User: A phenylalanine at the end of a strand marks the site on this target, an AsnC/Lrp ligand binding domain-containing transcription regulator from Chloroflexota.

Target: MVSGDDQSRIRVPTDTGPSGTGRMRRPTREERSVIKAYVLIVTDPGATHRVALALKDINHVTEVHEVMGPYDIVVEVEAEQLTDVPPILADQIRTLEGIQSTTSLVAFPV

Starting minibinder: SHTLKVLIQKPTEKQVREVMAELEEYAKLEYKNSPKALRQFRRQAKDAKKDALKKAKDGKNVELVFVINQ

Predicted starting complex, target first:
Amino acid sequence: MVSGDDQSRIRVPTDTGPSGTGRMRRPTREERSVIKAYVLIVTDPGATHRVALALKDINHVTEVHEVMGPYDIVVEVEAEQLTDVPPILADQIRTLEGIQSTTSLVAFPV
Amino acid sequence: SHTLKVLIQKPTEKQVREVMAELEEYAKLEYKNSPKALRQFRRQAKDAKKDALKKAKDGKNVELVFVINQ
Repeated sequence: MVSGDDQSRIRVPTDTGPSGTGRMRRPTREERSVIKAYVLIVTDPGATHRVALALKDINHVTEVHEVMGPYDIVVEVEAEQLTDVPPILADQIRTLEGIQSTTSLVAFPV
Repeated sequence: SHTLKVLIQKPTEKQVREVMAELEEYAKLEYKNSPKALRQFRRQAKDAKKDALKKAKDGKNVELVFVINQ
């Protein structure tokens, strides 16, 4: 009673459809099969640069940016699964001197 | 203090439940040294789950926000 077996293969034979988006999926997918979390950090006055430098030495931290706006630093963390992130945050990031607050952003791709 | 924000794009109810379960495991690790913080998370998660399930039924995006003060 299922009619799904004629959908997957047949209707979209065109290779022209996906070519327009090929640039987004170029071999630059460095984040393949990993969880990404973005951590927004507010530092003590005058501490931002020193904290940013320390963050760059932390394993699994892939990007550190000093930014303008309501936050001082944006950090990108990559991990194989979500539960690998807390040790990085709790033990290595939040233990640095000069951090007032953190906000972690996680997007589930579903 | 810190804030955790989670975005789930147009999830199903099943996906909401799966994400909430994963966040519980995350929180047990994140707040392992603070029973008070873990309790705050769980209280907020209870309400957040109810709201997220409603939004999932309506085909909407879900944003979860947890504000934890220690």

How do they meet?

Advisor: All structures and outcomes here are computed predictions, untested by experiment. The binder's first strand pairs with the target's backbone from Thr102 to that phenylalanine, Phe108. Its first helix lies against the target's Phe108, Leu82, Thr83, Val85 and Pro86, and forms a salt bridge with Arg94.

User: The binder's Lys5 pairs with target Ser104 and Val106 and rests on Leu105. What does Lys5Arg do?

Advisor: The variant comes out level in the prediction. Arginine keeps those contacts, so one long, positive side chain seems as good as the other.

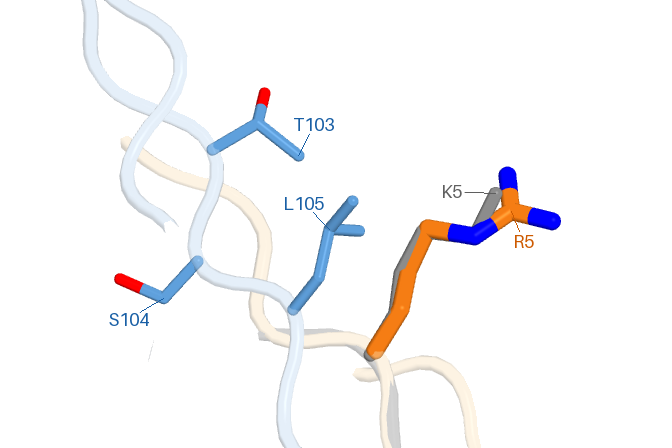
Lys5Arg, with the old side chain gray, the new one orange and target Thr103, Ser104 and Leu105 blue. Dashes in these pictures mark polar contacts in a single prediction; the discussion ignores those that don't recur across predictions.

User: And Lys5Ser + Gln9Val + Glu22Met + Tyr26Ile? Gln9 grazes the target, Glu22 touches its Leu82 and Phe108, and Tyr26 its Leu82, Val85 and Pro86.

Advisor: The prediction is again about even, so the start remains the running best. In a different pose, Ser5 and Val9 contribute little contact and Ile26 reaches only Pro86. Met22 takes over tyrosine's partners, perhaps compensating.

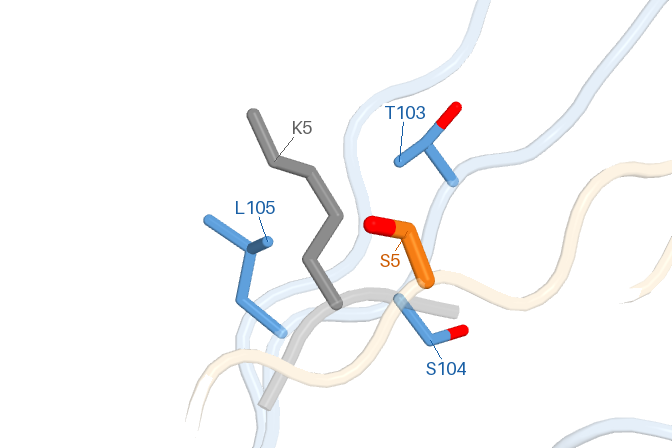
Lys5Ser beside target Thr103, Ser104 and Leu105.

User: Val6 leans on target Phe108. What about Val6Glu?

Advisor: It is a poorer predicted binder, with no reliable placement. A carboxylate probably sits badly against the nonpolar ring.

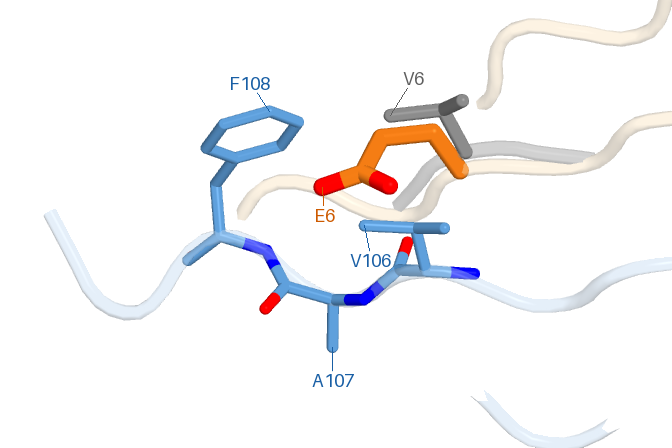
Val6Glu on the earlier pose, near target Phe108.

User: Thr3 pairs with target Thr102 and Ser104, Glu25 skims Thr83... but first, Glu30Asp? Glu30 touches target Pro86 and bridges to Arg94.

Advisor: Predicted binding hardly changes. Both contacts survive, suggesting that the shorter acid still reaches.

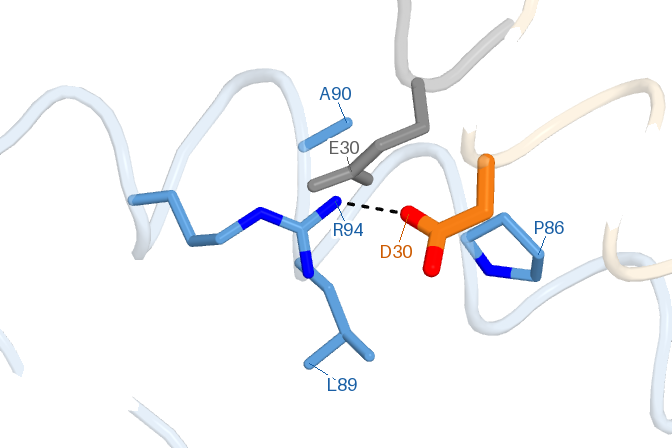
Glu30Asp beside target Pro86 and Arg94.

User: Then Thr3Ile + Lys5Glu + Glu25Phe + Glu30Asp, at those same strand and helix contacts?

Advisor: This variant comes out behind in the prediction and has no dependable pose. Asp30 is tolerated alone, so suspicion falls on the other three, though none is isolated.

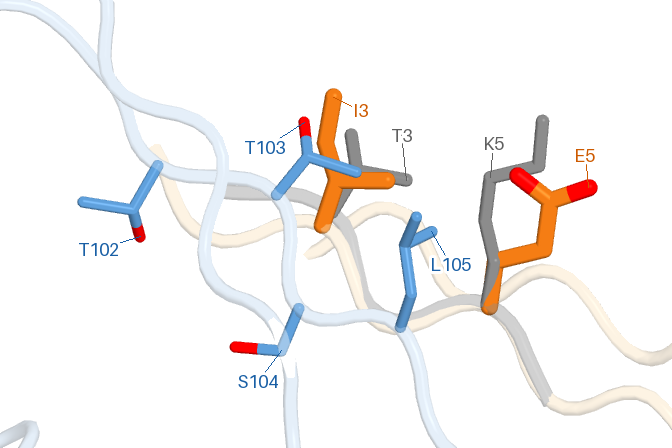
Lys5Glu + Thr3Ile on the earlier pose, along target Thr102 to Leu105.

User: What about Glu30Val, at the partner of target Arg94?

Advisor: A poorer predicted binder results, its placement uncertain. Valine cannot form the salt bridge that both acids make, which is the likely cost.

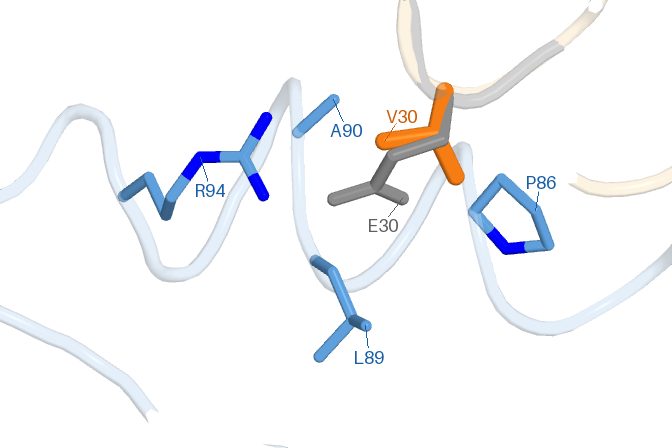
Glu30Val on the earlier pose, near target Pro86 and Arg94.

User: How does Lys5Ile fare, where lysine lies over target Leu105?

Advisor: It comes out ahead in the prediction and becomes the running best. The contacts are unchanged, but a branched, nonpolar side chain favors strands and plausibly suits the leucine better than lysine or arginine does.

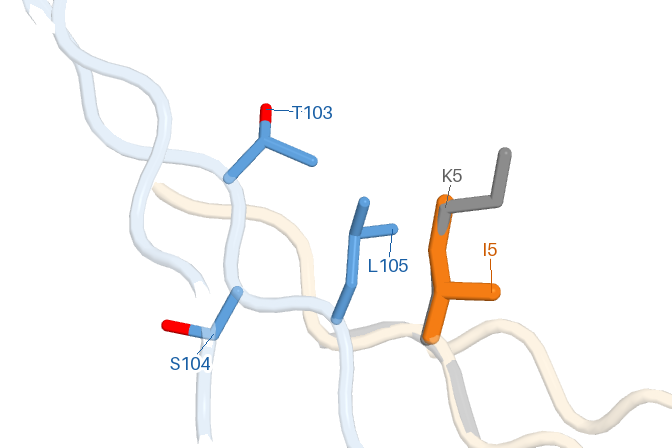
Lys5Ile beside target Thr103, Ser104 and Leu105.

User: Gln15 has no lasting contact with the target. What does Gln15Asn do?

Advisor: The variant falls behind in the prediction. Asn15 picks up target Val110, which by itself does not explain the decline.

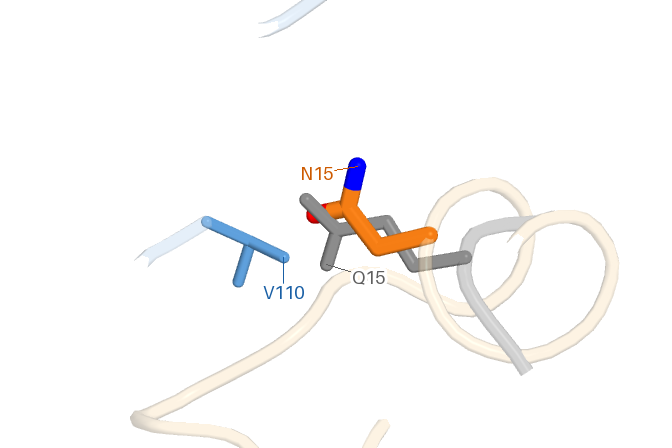
Gln15Asn near target Val110.

User: His2 hydrogen bonds to target Arg94 and lies against it and Thr102. And His2Asn?

Advisor: That is a far poorer predicted binder. The pose shifts and asparagine only brushes both residues, so the lost hydrogen bond and ring packing probably matter here.

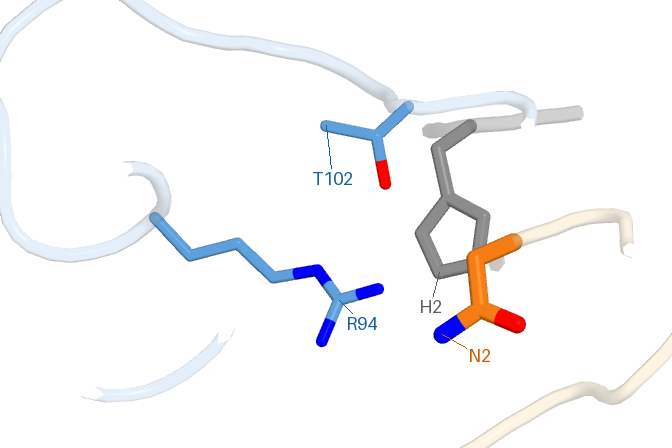
His2Asn beside target Arg94 and Thr102.

User: Glu22 now just grazes target Leu82 and Phe108. What happens with Glu22His?

Advisor: It lands far behind in the prediction, without a trustworthy pose. Such light contacts do not explain so large a loss, though a rigid ring may fit worse than flexible glutamate or methionine.

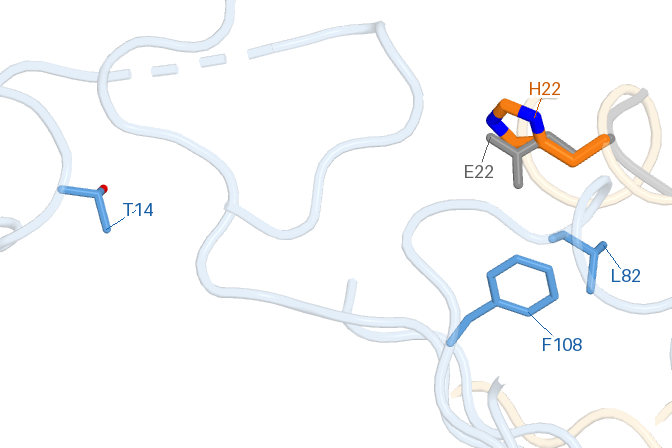
Glu22His with target Thr14, Leu82 and Phe108.

User: Ile8 lightly touches target Phe108. What about Ile8Met?

Advisor: Methionine makes a poorer predicted binder. It holds no stable target contact, and losing isoleucine's branching may also loosen the strand.

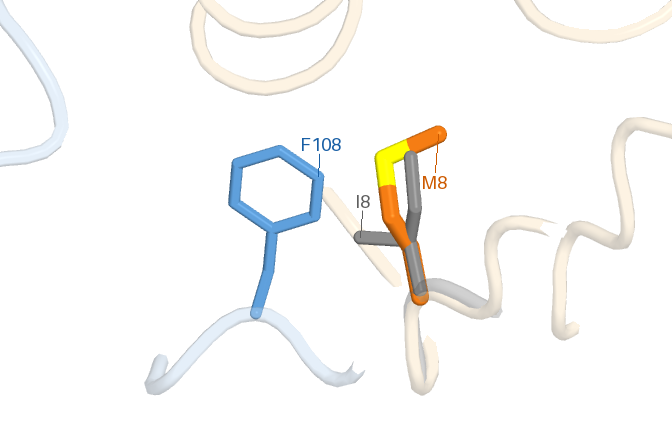
Ile8Met near target Phe108.

User: And His2Asn + Val19Ala + Glu25Leu + Tyr26Trp? On the target, His2 meets Arg94 and Thr102, Val19 meets Phe108, Glu25 skims Thr83, and Tyr26 covers Leu82, Val85 and Pro86.

Advisor: This is a better predicted binder, and all four substitutions enter the running best. Trp26 keeps tyrosine's partners and adds target Leu89 and Val106. Asn2 touches Arg94, Ala19 retains Phe108, and Leu25 still only skims Thr83. The binder's Ile8 and Leu23 also settle against Phe108. The larger ring may fill the nonpolar patch better, but this variant alone cannot assign credit.

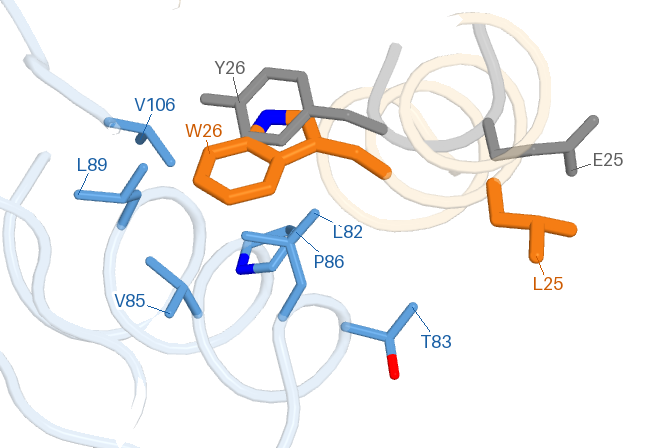
Tyr26Trp + Glu25Leu with target Leu82, Thr83, Val85, Pro86, Leu89 and Val106.

User: What about Thr3Phe + Ile5Trp + Gln15Glu + Trp26Lys? Thr3 and Ile5 pair with the target strand, Gln15 now touches target Val110, and Trp26 covers that patch.

Advisor: The prediction puts it far behind, with no convincing placement. Lysine in a nonpolar patch and bulky rings on the strand are both plausible causes.

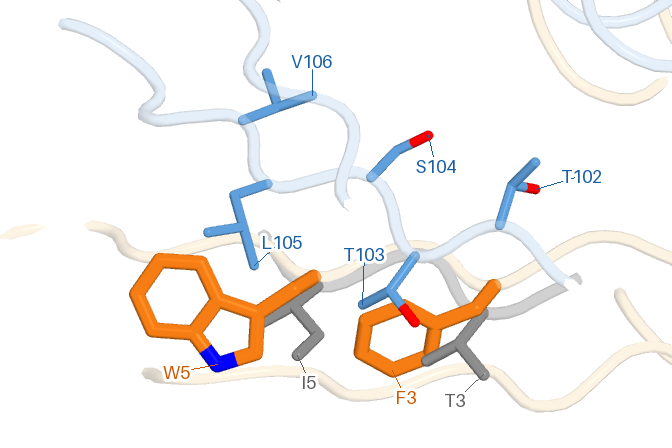
Ile5Trp + Thr3Phe on the earlier pose, along target Thr102 to Val106.

User: Trp26 spans the target's helix and strand. What does Trp26Tyr do alone?

Advisor: It gives a far poorer predicted binder. Tyrosine misses target Leu89 and Val106, and the binder's Ser1 and Thr3 lose their backbone bonds to Thr102. This isolates tryptophan's value in the running best, probably owed to its reach.

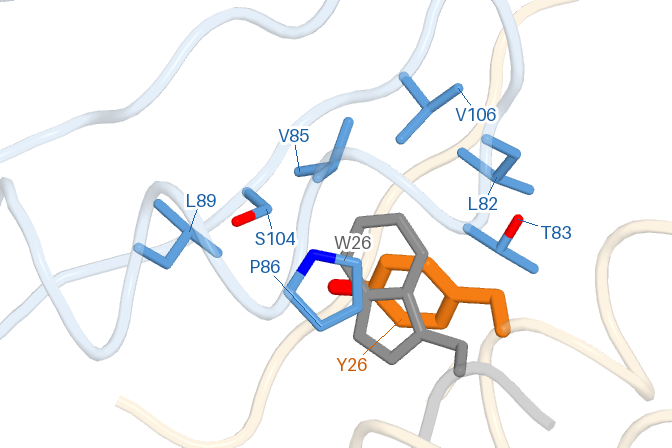
Trp26Tyr with target Leu82, Val85, Pro86, Leu89 and Val106.

User: And Leu7Glu + Gln15Asp + Ala19Val + Trp26Phe? Leu7 pairs with target Val106 and Phe108, while the others touch Val110, Phe108 and the patch, respectively.

Advisor: The variant comes out far behind in the prediction. The first three positions keep their contacts in a shifted pose, but Phe26 misses Leu89 and Val106. That echoes tyrosine, although the other substitutions may contribute.

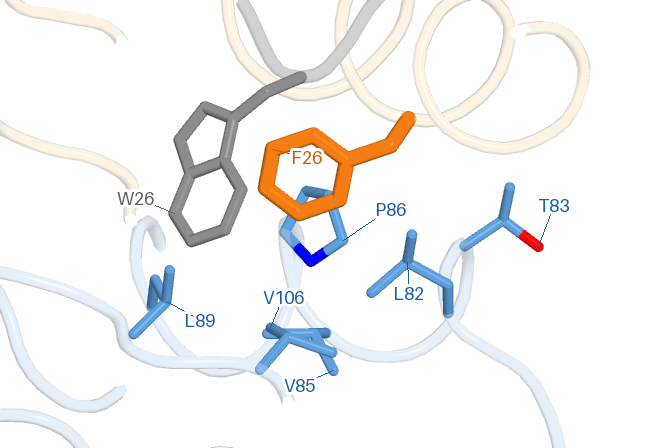
Trp26Phe with target Leu82, Val85, Pro86, Leu89 and Val106.

User: With Gln15 resting on target Val110, what does Gln15Asn do in this background?

Advisor: It is a far better predicted binder and becomes the running best. Asn15 lets go of the target, while the binder's Leu7 gains target Ala107 and Gln9 forms a backbone bond with Phe108. Releasing Val110 may let the strands pair further. That would fit the earlier setback, where the same substitution creates a Val110 contact.

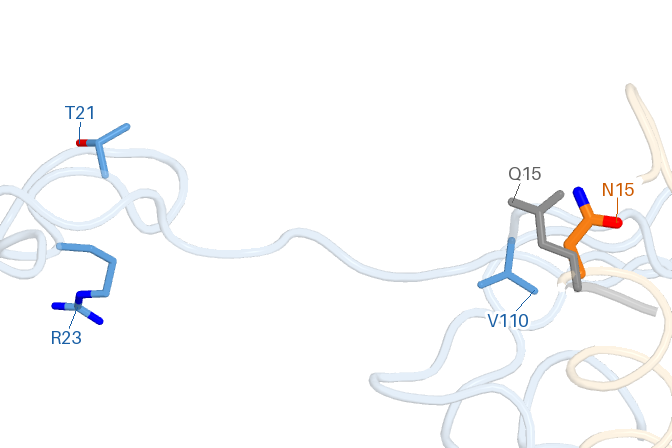
Gln15Asn with target Thr21, Arg23 and Val110.

User: Glu30 now lies against target Pro86, Leu89 and Arg94, salt bridge included. How about Glu30Trp?

Advisor: It drops far behind in the prediction. Trp30 adds target Ala90 but forfeits the bridge, and Trp26 loses Val85 and Val106. As with valine, nonpolar contact seems unable to replace the charge.

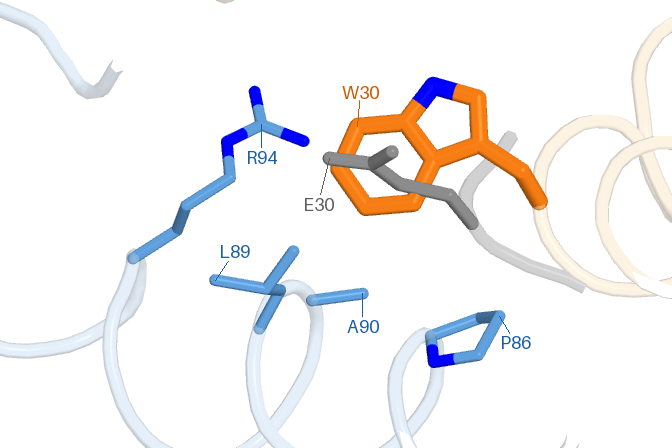
Glu30Trp beside target Pro86, Leu89, Ala90 and Arg94.

User: Leu23 touches target Phe108. And Leu23Val?

Advisor: The two are about level in the prediction, so leucine stays. Valine still reaches the ring, and apparently either nonpolar side chain serves.

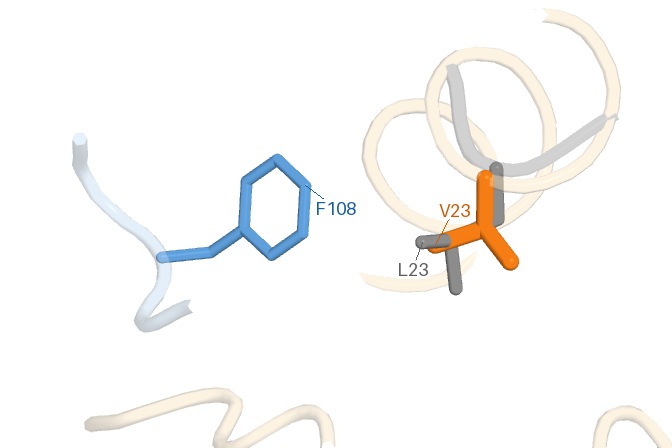
Leu23Val beside target Phe108.

User: What about Leu4Gly + Gln9Ile + Leu29Arg + Lys32Arg? On the target, Leu4 touches Ser104, Gln9 pairs with Phe108, Leu29 covers Thr83 and Pro86, and Lys32 bridges to Asp91.

Advisor: It is a far poorer predicted binder and cannot be placed reliably. Glycine may weaken the strand, and arginine may suit Pro86 poorly, but the effects cannot be separated.

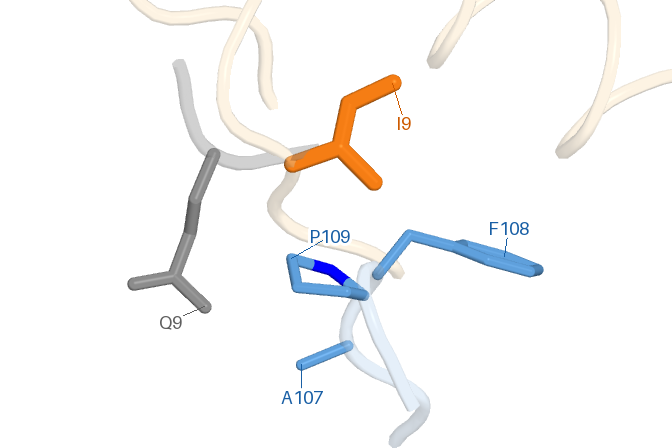
Gln9Ile on the earlier pose, near target Ala107, Phe108 and Pro109.

User: Which design is best overall?

Advisor: The one carrying His2Asn + Lys5Ile + Gln15Asn + Val19Ala + Glu25Leu + Tyr26Trp. It is a far better predicted binder than the start, with a confidently modelled interface.

Final design: SNTLIVLIQKPTEKNVREAMAELELWAKLEYKNSPKALRQFRRQAKDAKKDALKKAKDGKNVELVFVINQ

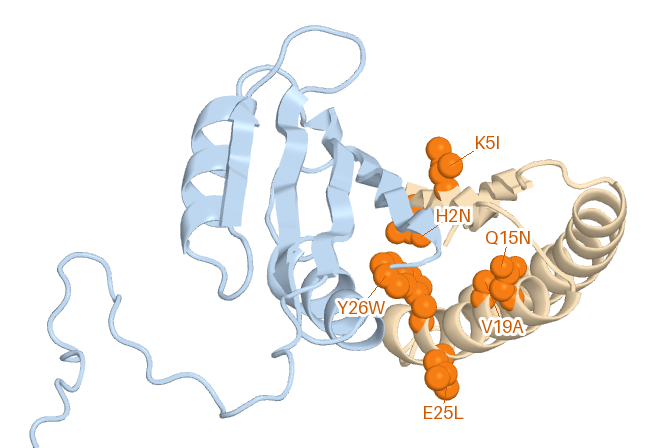
The final complex, with the target pale blue, the binder pale orange and side chains that differ from the start as orange spheres.

User: So what does this target want from a binder?

Advisor: The predictions favor a binder strand, positions 1 to 9, paired along the target from Gln100 to Phe108. They prefer branched, nonpolar side chains there: Ile5 over target Thr103 and Leu105, and Val6 and Ile8 against Phe108, joined by Ala19 and leucine or valine at 23.

On the binder's helix, they favor tryptophan at 26, reaching target Leu89 and Val106, and an acid at 30 facing Arg94. Asparagine at 2 or 15 depends on its surroundings, since each is harmful alone in an earlier background.

They disfavor an acid at 6, histidine at 22, nonpolar residues at 30 and, once the interface is built around tryptophan, a smaller ring at 26.